Researcher: The target is a bacterial toxin, or possibly one domain of it: MNYRISNEAFNDLEKIWLYTFENWSLKQADHYFDLLINEIEYLSKNPESGKDYSKIRKGYCRSRVKSHFIFYKINLKDKEIEIIRILHQQMDISTRLDE

The starting binder is a nanobody: QVQLVETGGGLVQAGGSLRLSCATSGFIDNPFRTGWYRQAPGKERELVASILESGTTVYADSVKGRFTISRDNAKNTISLEMNSLKPDDTAVYYCNIREPSRSGERNWGQGTQVTVSS

The predicted pose of the binder on its target:
């Protein structure tokens, strides 16, 4: 399948990159960005590999990369996944998904 | 595949100014981060300045207040305005784009030489 990154998930990626750059290094920030992108691309080819999150938020799936969850929806009609948010595991997930 | 072409380098006296330009060819769907790097002989390539998709900029401490990165989305160009140049700024300058795609290995171009004489 193809994938699309929502505006909100792009903002999440920027915040993660900036935080990692400021607290560790450019090398670590780029590496972590690549890990997140690698998982997104894997999910586009294996959309069922994430965990079903529908009991908490209808239509949502999630996958984990280190300390972050990638939240996505599968659009079978368009044969694509949409990356909705990328949130740290310690965040208030319910509140952040409503934003 | 996107190709990157750097221009605007040259020889300049300390205290002078240069404006570097990076033209992109090919399609860039959703760039995440674009920026300028430099490499002096015998040294590792280092980040000089970056601009994120949101427009947020970051600079190396050594160039803050002297260099300004800017982006023109209509022309797919990224510029680096360099003022108050120092001999330590002498390097080959490269531009680079990070997108959320893994397809293909990104190649560094030839870059543009900046030489600052004292």
């Amino acid at each position: 399948m193809n994938y699309r990154i929502s505006n909100e998930a792009f903002n999440d990626l920027e915040k993660i990159w900036l935080y990692t750059f400021e607290n560790w290094s450019l090398k670590q920030a780029d590496h972590y960005f690549d890990l997140l992108i690698n998982e997104i691309e894997y999910l586009s080819k294996n959309p069922e590999s994430g965990k079903d999150y529908s009991k908490i938020r209808k239509g949502y799936c999630r996958s984990r990369v280190k300390s972050h969850f990638i939240f996505y929806k599968i659009n079978l009609k368009d044969k694509e996944i949409e990356i909705i948010r990328i949130l740290h595991q310690q965040m208030d997930i319910s509140t952040r998904l409503d934003e | 595949q996107v190709q990157l072409v750097e221009t605007g380098g040259g020889l300049v006296q300390a205290g002078g100014s240069l404006r570097l330009s990076c033209a992109t060819s090919g399609f860039i769907d959703n760039p995440f981060r674009t920026g300028w790097y430099r490499q002096a002989p015998g040294k590792e390539r280092e980040l000089v300045a970056s601009i994120l998709e949101s427009g947020t900029t970051v600079y190396a401490d050594s160039v803050k207040g002297r260099f300004t990165i800017s982006r023109d989305n209509a022309k797919n160009t990224i510029s680096l305005e360099m003022n108050s140049l120092k001999p330590d700024d002498t390097a080959v300058y490269y531009c680079n784009i990070r997108e959320p795609s893994r397809s293909g290995e990104r190649n560094w171009g030839q870059g543009t030489q900046v030489t600052v004489s004292s």

Numbering each chain sequentially, how does the design sit?

Modeller: It lies across a mostly helical face. In CDR1, binder Phe32 nestles among target Phe10, Leu13, Glu14, Trp17 and Phe33. Binder Arg33 and Arg98 form salt bridges with target Asp30 and Asp34, respectively. CDR2 gathers around target Glu14 and Leu18, framework Leu47 covers target Phe21 and Leu26, and CDR3 reaches target Tyr3, Ile5 and Glu41. All structures and binding effects here are computed, and would need experiments to confirm them.

Researcher: What does a mutant with p.Glu53Tyr in CDR2 and p.Ser101Arg in CDR3 do?

Modeller: It is predicted to improve binding and becomes the incumbent, the best design so far and the base for further swaps. Tyr53 keeps the backbone hydrogen bond to target Glu14, adds one to Asn7 and leans on Phe10. Arg101, like the serine, only grazes the target. The new contacts point toward tyrosine, but the swaps are not separated.

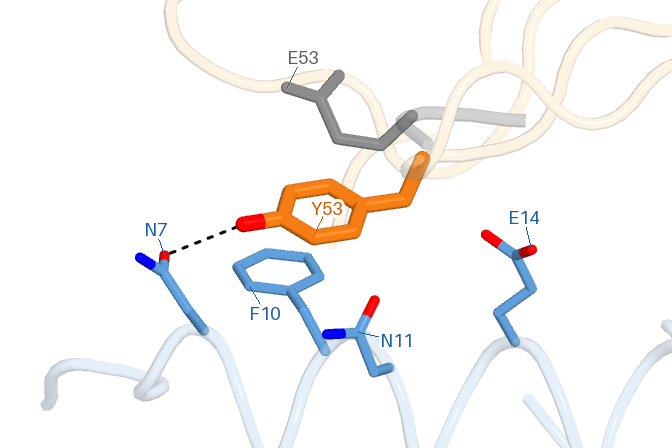
The p.Glu53Tyr swap beside target Asn7, Phe10, Asn11 and Glu14, with the old side chain gray, the new one orange and target residues blue. These views use one predicted model apiece and draw its polar contacts as dashes; the discussion ignores those that don't recur across predictions.

Researcher: What about p.Arg33Gly with p.Arg98Lys?

Modeller: That mutant is predicted to bind far worse. Gly33 gives up the salt bridge to target Asp30 and most contact with Trp17. Lys98 still pairs with target Asp34 but loses Asp30. Leaving that carboxylate without either partner plausibly contributes.

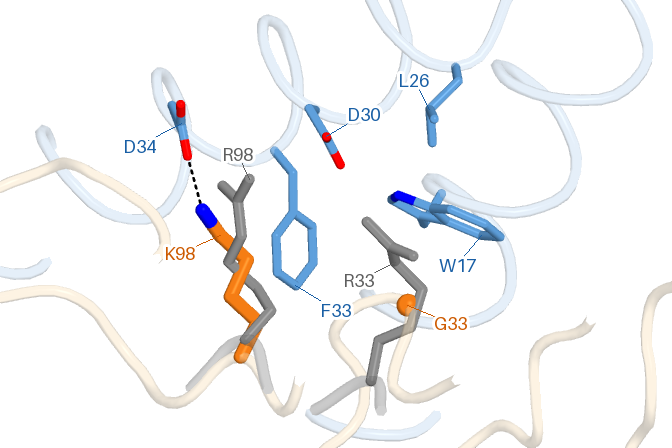
The p.Arg33Gly and p.Arg98Lys swaps with target Trp17, Asp30 and Asp34.

Researcher: And p.Pro100Tyr with p.Arg102Gly, both in CDR3?

Modeller: Predicted binding is essentially unchanged, so the incumbent stays. Tyr100 extends proline's contacts with target Ile5 and Phe10 to Phe33 and Ile37, but binder Phe32 loses Phe10, perhaps offsetting that gain. Position 102 only brushes target Glu41 either way.

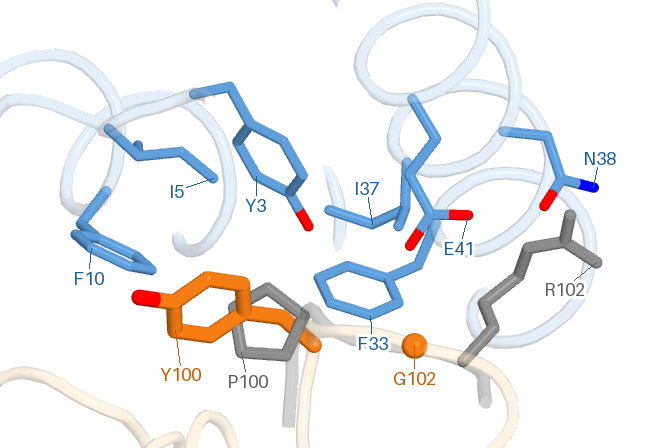
The p.Pro100Tyr and p.Arg102Gly swaps near target Ile5, Phe10, Phe33, Ile37 and Glu41.

Researcher: How does p.Leu52Phe fare with p.Tyr53Glu?

Modeller: The pair is predicted to be tolerated, without gain. Phe52 covers target Glu14, Trp17 and Leu18 just as leucine does, while Glu53 has no lasting contact. Losing tyrosine's interactions costs surprisingly little, which the contacts do not explain.

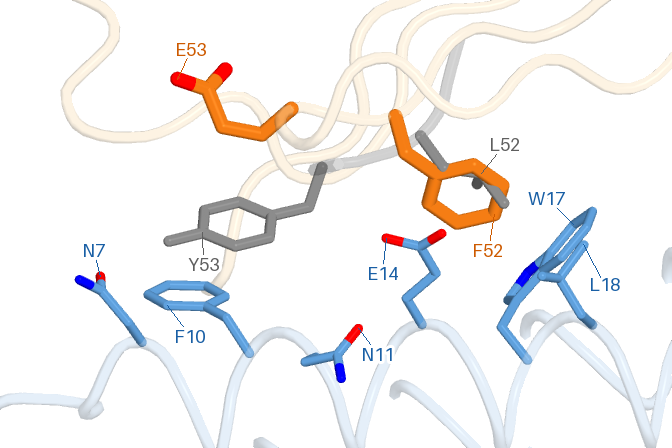
The p.Leu52Phe and p.Tyr53Glu swaps near target Asn7, Phe10, Glu14, Trp17 and Leu18.

Researcher: Suppose we combine p.Phe32Thr and p.Tyr53Gly?

Modeller: This is predicted to be severely damaging, and the binder has no reliable placement. Threonine is probably too small and polar to replace Phe32 among target Phe10, Leu13, Trp17 and Phe33. Glycine also removes a ring and may loosen CDR2, so either swap could contribute.

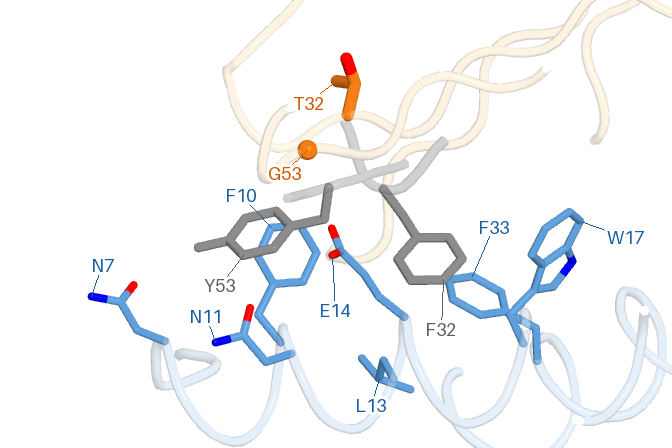
The p.Phe32Thr and p.Tyr53Gly swaps with target Phe10, Leu13, Trp17 and Phe33.

Researcher: What happens with p.Thr34Met in CDR1 and p.Pro100Ala?

Modeller: The mutant is predicted to bind better and becomes the incumbent. Ala100 keeps target Phe10, releases Ile5 and makes a backbone hydrogen bond to Tyr3, while binder Arg102 settles against target Glu41. Replacing proline may let the loop adjust. Neither threonine nor methionine at 34 makes steady target contact, though an indirect effect is possible.

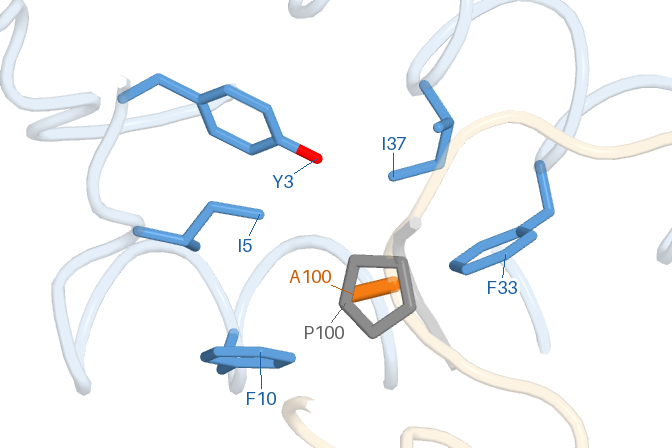
The p.Pro100Ala swap beside target Tyr3, Ile5 and Phe10.

Researcher: What of p.Arg102Pro with p.Ser103Glu?

Modeller: Predicted binding holds level, and the incumbent remains. Pro102 rests on target Ile37 and Glu41, removing a positive charge near Lys45 but losing a backbone hydrogen bond to Glu41. These effects may cancel. Position 103 makes no steady contact with either side chain.

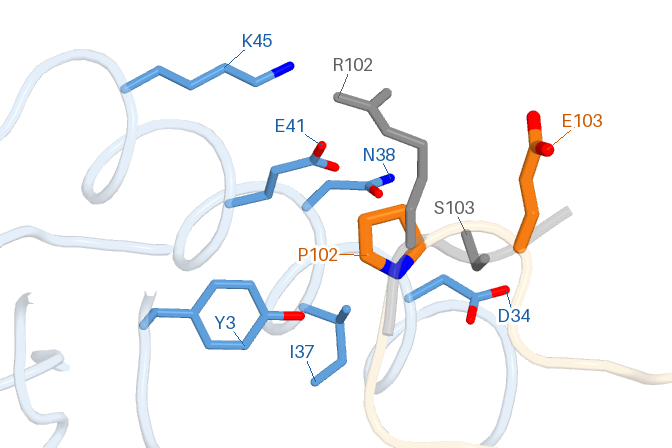
The p.Arg102Pro and p.Ser103Glu swaps near target Ile37, Glu41 and Lys45.

Researcher: And p.Tyr53Ile alongside p.Arg98Tyr?

Modeller: Together they are predicted to impair binding. Ile53 still touches target Phe10 but loses the hydrogen bond to Asn7. Tyr98 replaces the salt bridges to target Asp30 and Asp34 with packing and a hydrogen bond. A neutral ring probably suits this acidic patch less well.

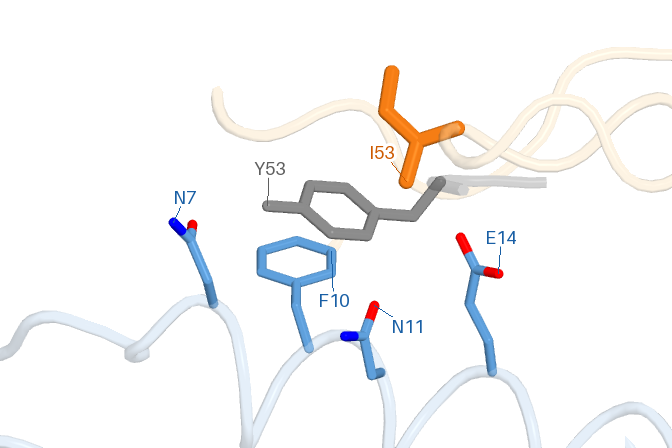
The p.Tyr53Ile swap beside target Asn7, Phe10 and Glu14.

Researcher: How about p.Val58Trp in CDR2 with p.Ala100Trp?

Modeller: Binding is predicted to be worse. Trp58 gains packing on target Phe21, and Trp100 reaches Leu13 and Phe33, but the backbone bond to Tyr3 disappears. Binder Phe32 also loses target Leu13, and binder Asn30 loses Phe10, suggesting that the added bulk displaces existing contacts.

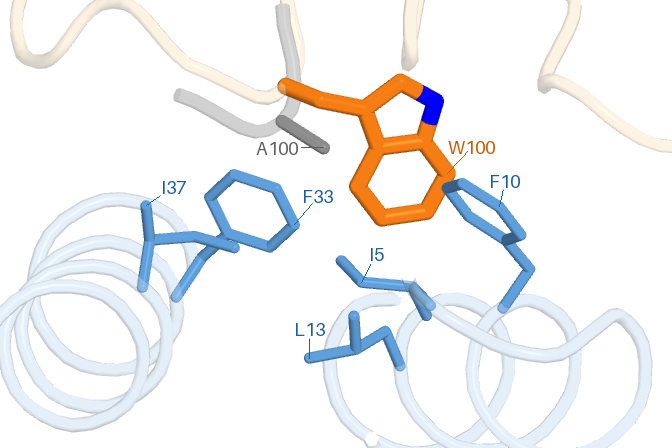
The p.Ala100Trp swap among target Phe10, Leu13 and Phe33.

Researcher: What do p.Glu99Tyr and p.Arg102Met do in CDR3?

Modeller: They are predicted to be neutral. Tyr99, like glutamate, only skims target Phe33. Met102 keeps the backbone hydrogen bond to target Glu41 but sheds the packing there, so arginine's charge seems dispensable.

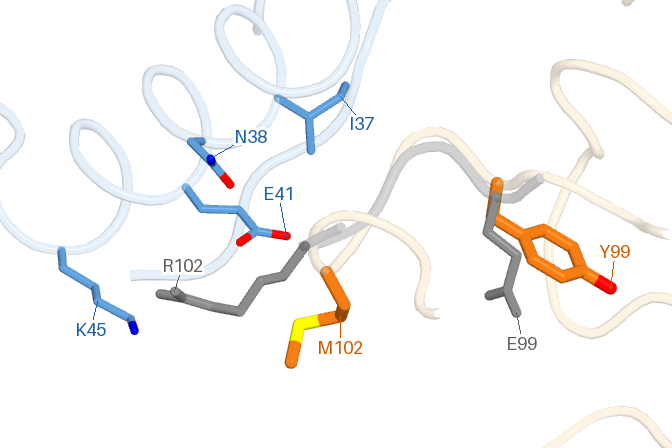
The p.Glu99Tyr and p.Arg102Met swaps with target Ile37, Glu41 and Lys45.

Researcher: And p.Tyr53Glu with p.Arg106Asn in CDR3?

Modeller: This mutant is predicted to bind about as well as the incumbent. Glu53 loses target Asn7 but retains Phe10 and the backbone bond to Glu14. Asn106 drops a salt bridge to target Asp30, perhaps affordable because binder Arg33 and Arg98 still pair with it.

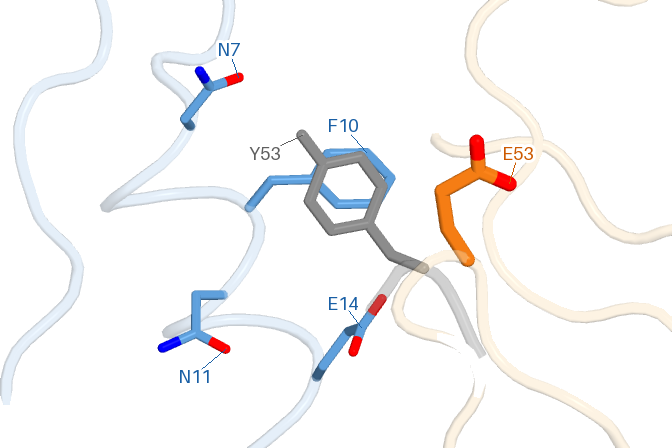
The p.Tyr53Glu swap near target Asn7, Phe10 and Glu14.

Researcher: What about p.Tyr53Val plus p.Arg102Lys?

Modeller: No real change in binding is predicted. Val53 loses target Asn7 and Phe10, keeping only the backbone bond to Glu14, which needs no particular side chain. Lys102 reproduces arginine's contacts with target Glu41.

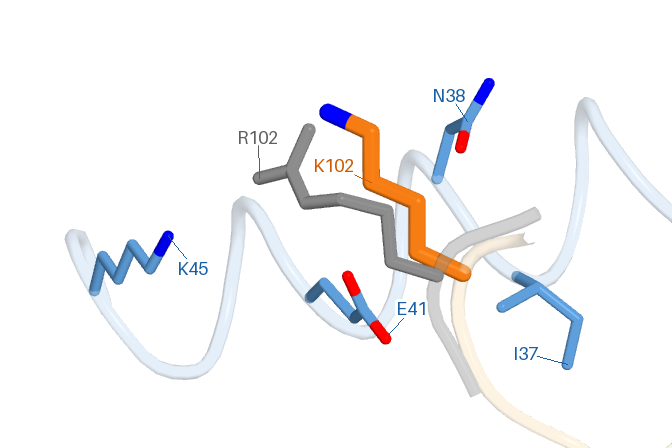
The p.Arg102Lys swap beside target Glu41 and Lys45.

Researcher: How does p.Arg33Lys go with p.Arg102Pro?

Modeller: The combination is predicted to be tolerated but no better. Lys33 preserves both the packing on target Trp17 and the salt bridge to Asp30, so a long, positive side chain appears sufficient. Pro102 again trades its predecessor's hydrogen bond for contact with target Ile37.

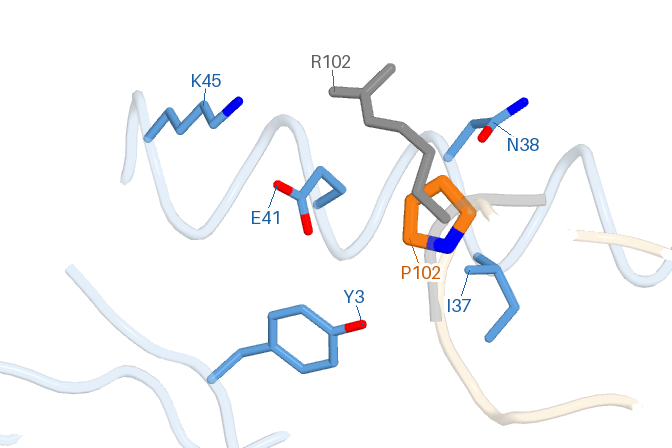
The p.Arg102Pro swap beside target Ile37, Glu41 and Lys45.

Researcher: And p.Leu52Trp with p.Ser54Tyr, both in CDR2?

Modeller: They are predicted to impair binding greatly, leaving no trustworthy arrangement of the complex. In the incumbent, Leu52 lies against target Glu14, Trp17 and Leu18, while Ser54 hydrogen-bonds to Glu14 through backbone and side chain. Two bulky rings may not fit so close to the helix.

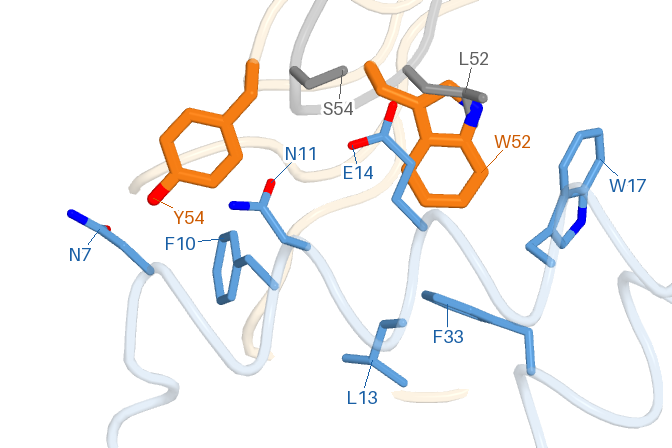
The p.Leu52Trp and p.Ser54Tyr swaps with target Asn11, Glu14 and Trp17.

Researcher: What happens when p.Glu99Arg accompanies p.Arg102Pro?

Modeller: This is predicted to be advantageous, and the mutant becomes the incumbent. Pro102 sits on target Ile37 and Glu41, while binder Tyr53 gains target Asn11 and binder Arg101 gains Tyr3. Arg99 hardly meets the target. Since proline brings no gain in its other pairings, the charge reversal at 99 may matter, perhaps by complementing the acidic surface from a distance.

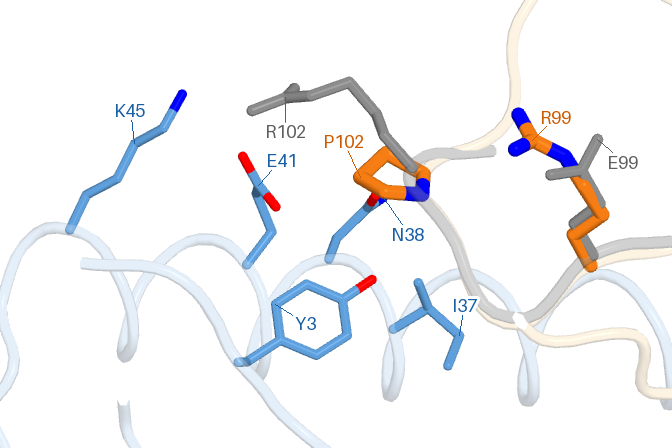
The p.Glu99Arg and p.Arg102Pro swaps with target Tyr3, Ile37 and Glu41.

Researcher: What of p.Ser54Lys with p.Arg98Phe?

Modeller: Predicted binding is much worse. Lys54 finds target Asn11 but loses serine's hydrogen bonds to Glu14. Phe98 touches target Asp30 yet cannot form salt bridges with it or Asp34. Binder Arg106 picks up Asp34, apparently without making up for the losses.

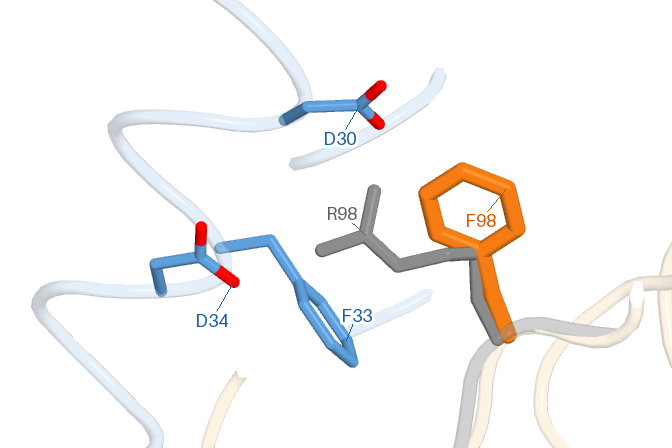
The p.Arg98Phe swap beside target Asp30, Phe33 and Asp34.

Researcher: And p.Tyr53Asp with p.Arg101Phe?

Modeller: That mutant is predicted to bind worse. Asp53 loses target Asn7 and Asn11 and puts negative charge near Glu14. Phe101 adds target Ile5 to its Tyr3 contact, but binder Ala100 loses its backbone bond to Tyr3. Repulsion may contribute, although glutamate at 53 is tolerated in other mutants, so charge alone is an incomplete explanation.

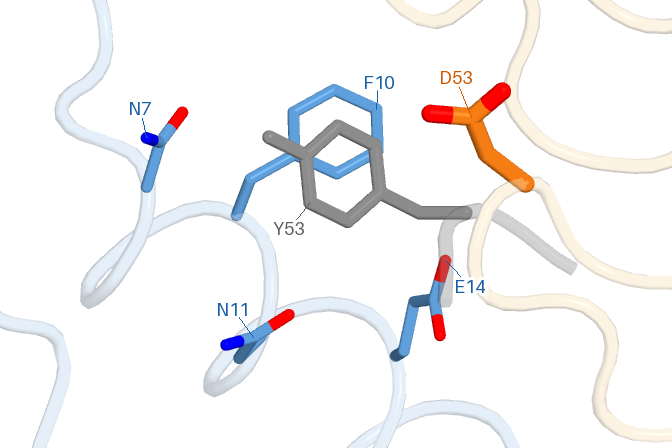
The p.Tyr53Asp swap near target Asn7, Phe10, Asn11 and Glu14.

Researcher: Which design is best overall?

Modeller: The one carrying p.Thr34Met, p.Glu53Tyr, p.Glu99Arg, p.Pro100Ala, p.Ser101Arg and p.Arg102Pro. It is predicted to bind far better than the start, with a confidently modelled interface.

Its sequence is: QVQLVETGGGLVQAGGSLRLSCATSGFIDNPFRMGWYRQAPGKERELVASILYSGTTVYADSVKGRFTISRDNAKNTISLEMNSLKPDDTAVYYCNIRRARPSGERNWGQGTQVTVSS

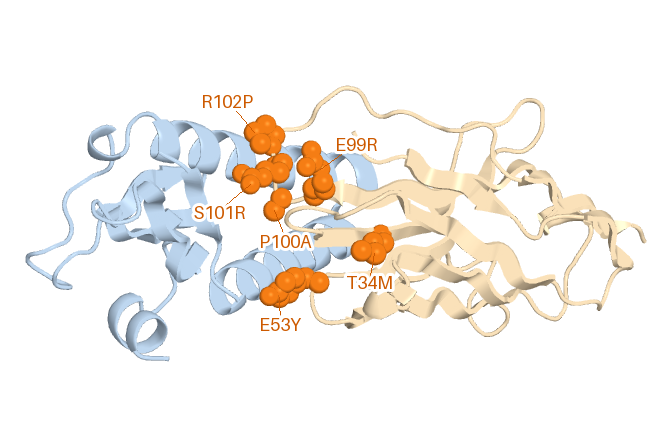
The whole final complex, with the target pale blue, the binder pale orange and side chains that differ from the start as orange spheres.

Researcher: So what does this target want from a binder?

Modeller: With the caution that every mutant pairs two swaps, the predictions favor an aromatic anchor flanked by polar contacts. Binder Phe32 fills the hydrophobic patch around target Phe10, Leu13, Trp17 and Phe33. Target Asp30 and Asp34 call for positive partners: arginine or lysine at binder position 33, and arginine at 98. Around target Glu14, the predictions favor leucine or phenylalanine at binder position 52 and a small hydrogen-bonding serine at 54. Tyrosine at 53 makes the richest contacts, though it is replaceable.

In CDR3, the favored combination has alanine at 100, whose backbone bonds to target Tyr3, arginines at 99 and 101, and proline at the permissive position 102. The predictions argue against shrinking Phe32, removing the charge at 33 or 98, crowding 52 and 54, or placing tryptophans at both 58 and 100, where new contacts come at the expense of existing ones.